# Side-chain changes in a minibinder against a Gelidibacter metal-sulfur cluster assembly factor

A lone cysteine, flanked by a phenylalanine and a proline, marked the binding site on the target, a metal-sulfur cluster assembly factor from Gelidibacter. A 72-residue minibinder faced this site with two helices. All structures and effects on binding were computed, not measured.

Target sequence: MNIKTNNPDKNEIAIAALYHVMDPEIDLNIVDLGLVYETDFKEDSDDIIVIMTLTTRFCPMGESIVEAATQAVQQPFPDNNIQIMLTFQPPWDQSMISEAGNLFLSS

Starting binder: GEDEDEALFDKFMKRREKRYEKYMDRYLREDDGDGGDPDTREAAYAAFRKYFPRFYDLYRRIFRRRLRRRRR

Modelled complex:
């Protein structure tokens, strides 16, 4: 799994924080679940854009997950404006679950 | 046994389906309050009917994992 980014060093920090964000319906963090598609560290503003999805468009926990992701990335980047952008293109599917995620679900 | 596990899974799935329906109903009501688009409402119901069965395999994996951990 490879998250698209324009800043690999900052992306590593952001992804480490996002590993703490759980999907409570699945009991797996959103990175291993494959929900994070891209990070964009804007050079012309203090915006950090995290492009992510949900397992389904009508996920009842979606708002909670977005808020948790925002707070998680805010911790290492206190001077930035964190924006979570939800997309359903491509739509999520089970093939996006990492190897570690699949081992967790089988345990 | 196996019949009991399947009955528990059915209950598990009905609870999840009900939560999704409740969320979708709230979503559609908010759009109605602001002059919601009837085509958007129809598309939402169609998507729900299409998407929910596609996730049965994933939810069965989650259910089986939870059941294994409970029986340890």
């Amino acid at each position: 799994m490879n998250i698209k980014t324009n800043n690999p060093d900052k992306n590593e920090i952001a992804i480490a924080a996002l590993y703490h964000v759980m999907d409570p319906e699945i009991d797996l963090n959103i990175v291993d679940l494959g929900l994070v598609y891209e990070t964009d560290f804007k050079e012309d503003s203090d915006d950090i854009i995290v492009i992510m999805t949900l397992t389904t468009r009508f996920c009842p926990m979606g708002e909670s997950i977005v808020e948790a992701a925002t707070q998680a990335v805010q911790q290492p980047f206190p001077d930035n404006n964190i924006q979570i952008m939800l997309t359903f293109q491509p739509p999520w599917d089970q093939s996006m679950i990492s190897e570690a995620g699949n081992l967790f679900l089988s345990s | 046994g196996e019949d009991e596990d399947e009955a528990l899974f059915d209950k598990f799935m009905k609870r999840r389906e009900k939560r999704y329906e409740k969320y979708m109903d709230r979503y559609l009501r908010e759009d109605d309050g602001d002059g919601g688009d009837p085509d958007t409402r129809e598309a939402a119901y169609a998507a729900f009917r299409k998407y929910f069965p596609r996730f049965y395999d994933l939810y069965r994996r989650i259910f089986r994992r939870r059941l294994r951990r409970r029986r340890r």

Each mutant was built on the current lead, the best design up to that point, and compared with it. Changes always refer to the binder.

## R19K and F48M

Binder Arg19, in helix 1, formed a salt bridge with target Glu25, while Phe48, in helix 2, grazed target Phe58. When R19K and F48M were introduced, predicted binding declined. The mutant could not be placed reliably. Lysine kept the charge but may have paired less well with the glutamate, although neither change was tested alone.

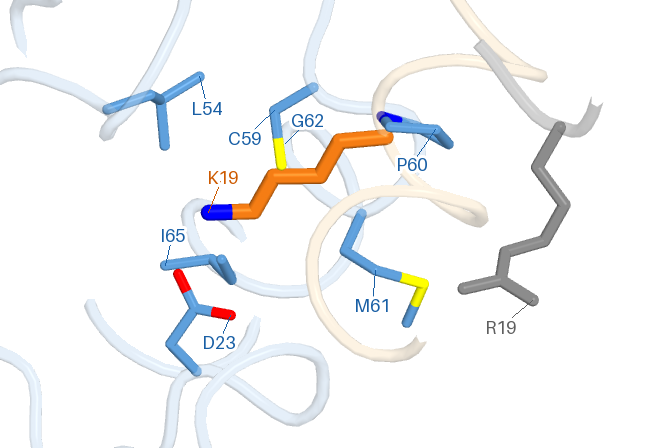
R19K overlaid on the lead's pose near target Cys59 and Pro60, with the old side chain gray, the new one orange and target residues blue. Only one of the repeated predictions is pictured each time, with dashes for its possible hydrogen bonds; a bond that most other predictions lack is treated as absent in the text.

## R19K, F48M, Y51R and R65Q

This mutant combined the same pair with Y51R and R65Q in helix 2. Binder Tyr51 had no regular partner, whereas Arg65 lay against target Phe104 and Leu105 and hydrogen-bonded to Ser107 and the Phe104 backbone. Carrying all four changes, the modelled complex appeared less stable. Its geometry was uncertain, and the first pair alone could have explained the decline.

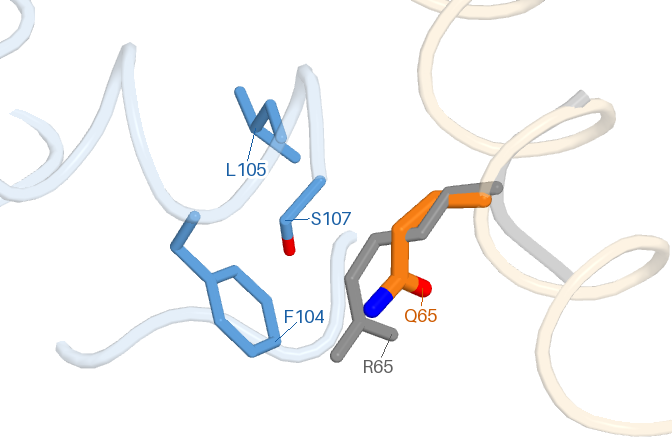
R65Q beside target Phe104, Leu105 and Ser107.

## Y20M and I62G

Binder Tyr20 rested on target Thr56, Phe58, Cys59 and Pro60, and binder Ile62 met target Ile26. Together, Y20M and I62G tended to worsen predicted binding. No dependable arrangement emerged. Losing the ring may have loosened the fit, and glycine both removes nonpolar surface and tends to destabilize helices.

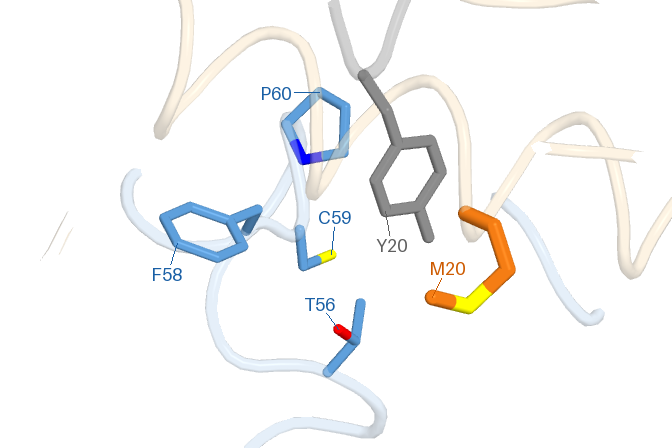
Y20M overlaid on the lead's pose, with target Thr56, Phe58, Cys59 and Pro60.

## Y51D

Binder Tyr51 made no lasting contact with the target. When Y51D was introduced alone, computed binding declined. The mutant's position was unresolved, and the contacts offered no explanation.

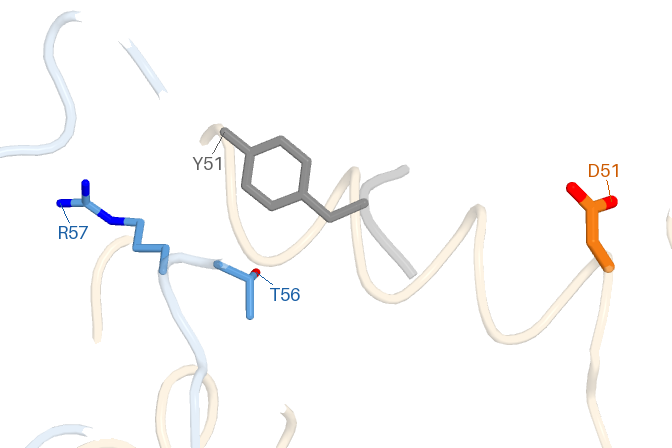
Y51D overlaid on the lead's pose near target Thr56 and Arg57.

## Y27Q and I62V

Binder Tyr27, in helix 1, had no consistent partner, and Ile62 touched target Ile26. Carrying Y27Q and I62V, the modelled complex appeared far more stable, and this mutant became the current lead.

The smaller Val62 kept the nonpolar contact with target Ile26, Gln27 gained no partner, and binder Arg66 lost its hydrogen bond to the target's Glu25 backbone. Reduced bulk may have let the helices settle better, but the contacts did not account for so large a gain.

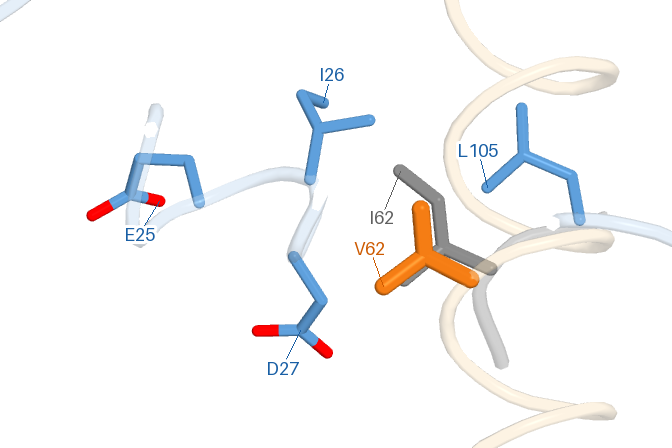
I62V among target Glu25, Ile26, Asp27 and Leu105.

## Y20H, R41Y, R49M and Y51D

In the new lead, binder Tyr20 touched target Glu25, Thr56, Phe58, Cys59 and Pro60, and Tyr51 now reached target Thr56. Binder Arg41 and Arg49 did not engage the target. Together, Y20H, R41Y, R49M and Y51D sharply worsened predicted binding. No trustworthy complex was obtained. The net charge became more negative, possibly a drawback against this acidic target, but no single change could be blamed.

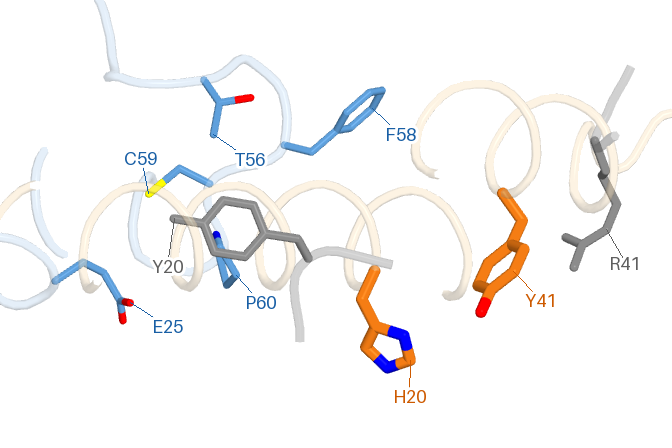
Y20H and R41Y overlaid on the lead's pose, with target Glu25, Thr56, Phe58, Cys59 and Pro60.

## L58Q, Y59L, R61W and R65A

In helix 2, Leu58 contacted target Ile26, Trp92 and Gln94, and Tyr59 also met target Ile26. Binder Arg61 and Arg65 both leaned on target Leu105 and hydrogen-bonded to target Asn102 and the Phe104 backbone, respectively. When L58Q, Y59L, R61W and R65A were introduced, predicted binding declined steeply. The binder's placement became uncertain, plausibly because nonpolar packing and hydrogen-bond donors were disturbed together.

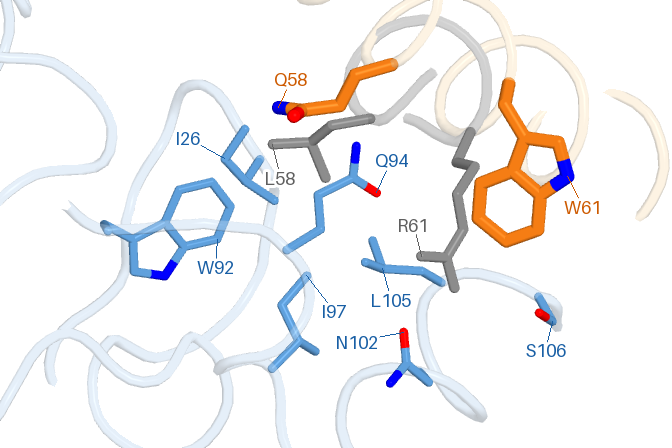
R61W and L58Q overlaid on the lead's pose, with target Ile26, Trp92, Gln94, Asn102 and Leu105.

## R65K and R66N

Binder Arg65 engaged target Phe104 and Leu105, while Arg66 formed a salt bridge with target Asp27 and a hydrogen bond to the Pro24 backbone. Carrying R65K and R66N, the modelled complex appeared much less stable. Its structure could not be settled. Lysine lacks arginine's flat, multi-donor tip and asparagine is short and neutral, so either could have contributed.

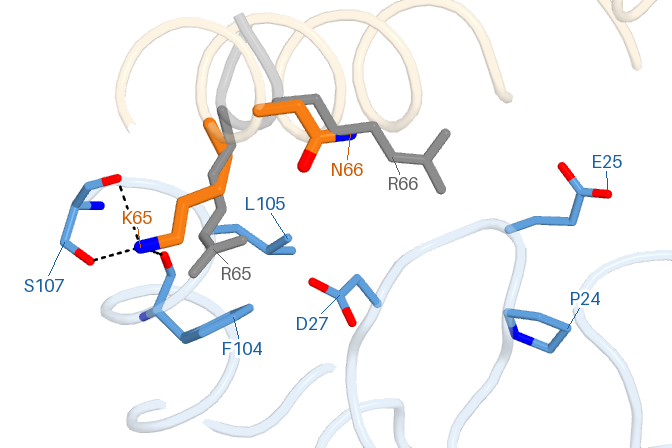
R65K and R66N with target Pro24, Asp27, Phe104, Leu105 and Ser107.

## Y23S

Binder Tyr23, in helix 1, covered target Phe58, Cys59 and Pro60. Y23S tended to improve predicted binding and was carried forward.

Ser23 hydrogen-bonded to the target's Phe58 backbone and still touched Pro60, while binder Tyr20 lost contact with Phe58 and leaned on target Glu25. A small hydroxyl-bearing side chain probably suited the loop's backbone better than a bulky ring.

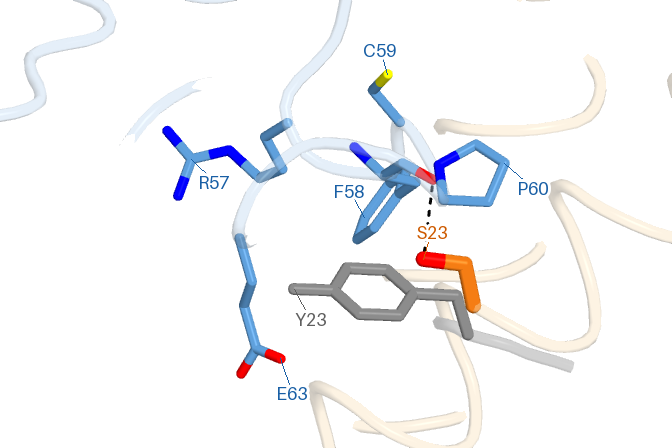
Y23S beside target Phe58, Cys59 and Pro60.

## R26P and R66M

Binder Arg26, in helix 1, had no stable partner, and Arg66 held target Asp27 and the Pro24 backbone. When R26P and R66M were introduced, computed binding fell markedly.

Neither new residue engaged the target. Binder Tyr20 traded target Glu25 for Phe58, which binder Tyr51 also reached, and binder Arg61 gained a hydrogen bond to target Gln94. These additions apparently did not offset the lost salt bridge, possible helix distortion by proline, or both.

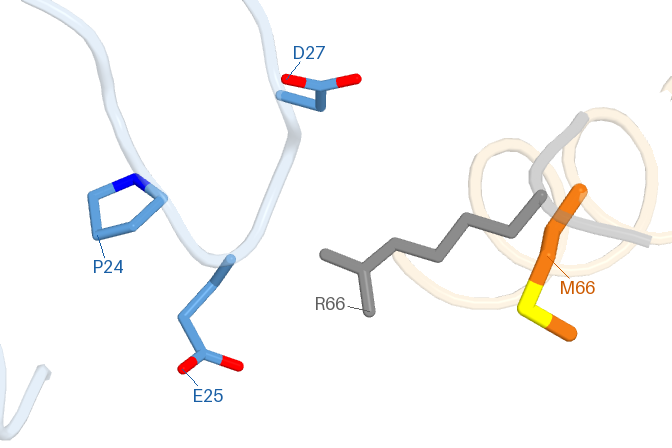
R66M near target Pro24, Glu25 and Asp27.

## Y20H, E30R, Y51D and F55M

Binder Tyr20 touched target Glu25, Thr56, Cys59 and Pro60, and binder Glu30 sat near the like-charged target Glu63. In helix 2, Tyr51 again lacked a partner, and Phe55 contacted target Thr55, Thr56 and Trp92. Carrying Y20H, E30R, Y51D and F55M, the modelled complex appeared more stable, and this mutant became the current lead.

His20 hydrogen-bonded to target Glu25 and Thr56, and Arg30 replaced a likely repulsion with a salt bridge to Glu63. Met55 retained the contacts with target Thr56 and Trp92, and Asp51 made none. Binder Tyr59 gained a hydrogen bond to Glu25 as binder Arg19 lost its bridge there. Better polar pairing was a plausible cause, though no change was isolated. Y20H and Y51D had both appeared in poorer mutants, suggesting that context mattered.

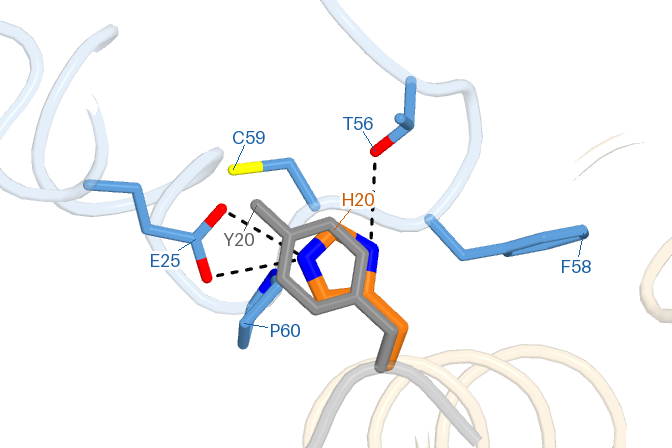
Y20H among target Glu25, Thr56, Phe58, Cys59 and Pro60.

## M24W

Binder Met24, in helix 1, lay against target Phe58. M24W greatly worsened predicted binding. Trp24 still touched Phe58, but binder Gln27, which by now also contacted that ring, no longer did. The rigid indole probably crowded a space that flexible methionine fitted.

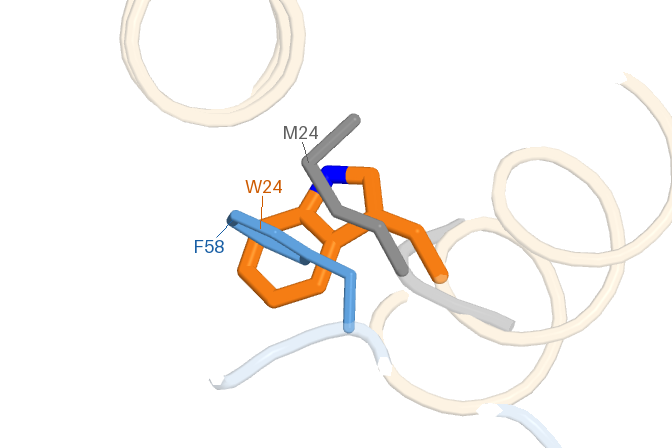
M24W beside target Phe58.

## D57P

Binder Asp57, in helix 2, only brushed target Gln94. When D57P was introduced, predicted binding held about steady, and the change was not kept. The proline contact was equally marginal, and binder Arg61 gained a hydrogen bond to target Ser106. This peripheral position seemed tolerant even of a poor helix former.

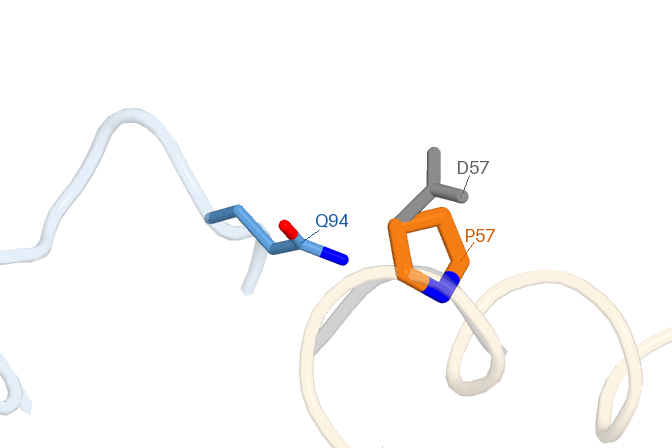
D57P near target Gln94.

## Q27E, R54P, R61H and R66Y

Binder Gln27 touched target Phe58, and Arg54 hydrogen-bonded to the target's Thr55 backbone. Binder Arg61 engaged target Asn102 and Leu105, and Arg66 held target Pro24 and Asp27. Carrying Q27E, R54P, R61H and R66Y, the modelled complex appeared far less stable.

Glu27 kept the Phe58 contact, and the Pro54 backbone hydrogen-bonded to target Gln94. However, His61 retained only Leu105, Tyr66 lost its partners, and binder Arg16 lost its bond to the target's Glu25 backbone. The combined loss of arginine contacts and positive charge was the likely cause.

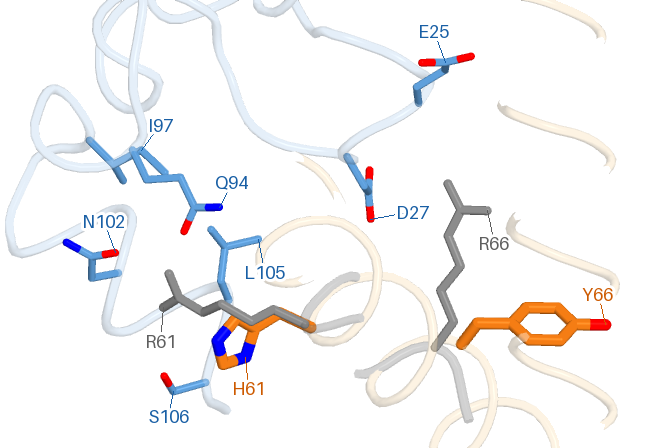
R61H and R66Y with target Glu25, Asp27, Asn102 and Leu105.

## M24A

Binder Met24 supplied nonpolar contact to target Phe58. M24A severely worsened predicted binding. The mutant had no well-defined position on the target. Alanine was probably too short to reach the ring, and together with M24W this suggested a preference for intermediate size.

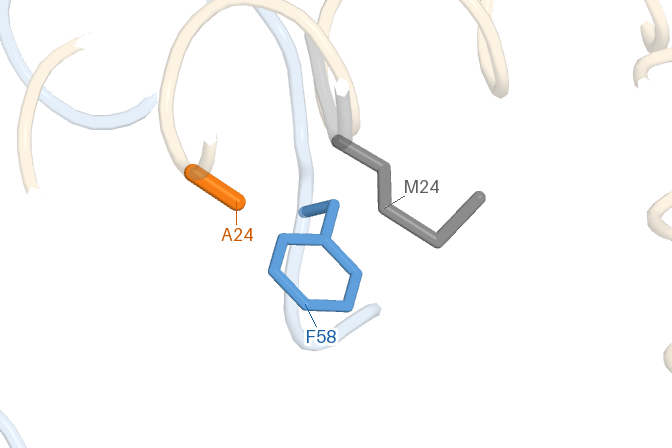
M24A overlaid on the lead's pose beside target Phe58.

## R61Q

Binder Arg61 hydrogen-bonded to both the side chain and backbone of target Asn102 and rested on Leu105. When R61Q was introduced alone, predicted binding dropped sharply. No reliable complex resulted. Glutamine can donate hydrogen bonds but presumably lacked the necessary reach or charge, consistent with the poor mutants containing R61W and R61H.

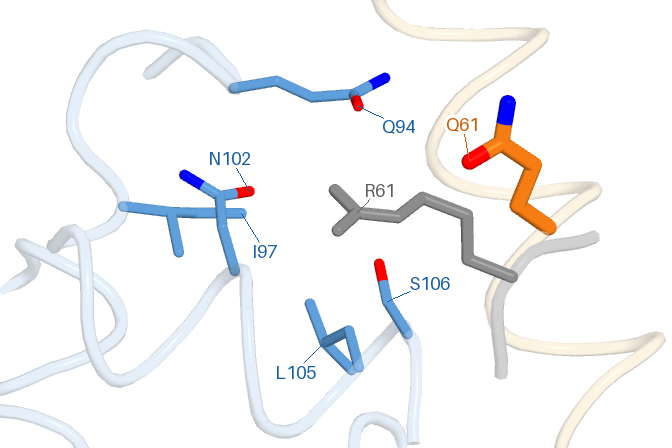
R61Q overlaid on the lead's pose, with target Gln94, Asn102, Leu105 and Ser106.

## Overall design and target preferences

The best design carried Y20H, Y23S, Y27Q, E30R, Y51D, F55M and I62V. It was predicted to bind far better than the starting design, with a confidently modelled interface.

Final binder: GEDEDEALFDKFMKRREKRHEKSMDRQLRRDDGDGGDPDTREAAYAAFRKDFPRMYDLYRRVFRRRLRRRRR

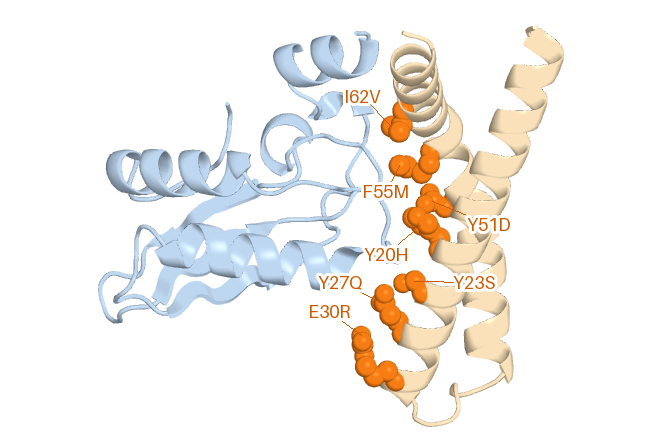
The whole final complex, with the target pale blue, the binder pale orange and side chains that differ from the start as orange spheres.

Along helix 1, the predictions favored a medium-sized, flexible nonpolar residue, Met24, against target Phe58 and a small hydrogen-bonding residue, Ser23, at that loop's backbone. Binder His20, pairing with target Glu25 and Thr56, and Arg30, opposite target Glu63, were favored as part of a group.

Along helix 2, they favored nonpolar Met55, Leu58 and Val62 across the target's Ile26 and Trp92 patch, flanked by arginines. The evidence was clearest for binder Arg61 at target Asn102. Support for Arg65 at target Phe104 and Arg66 at target Asp27 came only from combined changes.

The predictions argued against much larger or smaller residues at binder position 24, a bulky ring at 23, and replacing the arginines at 61, 65 and 66.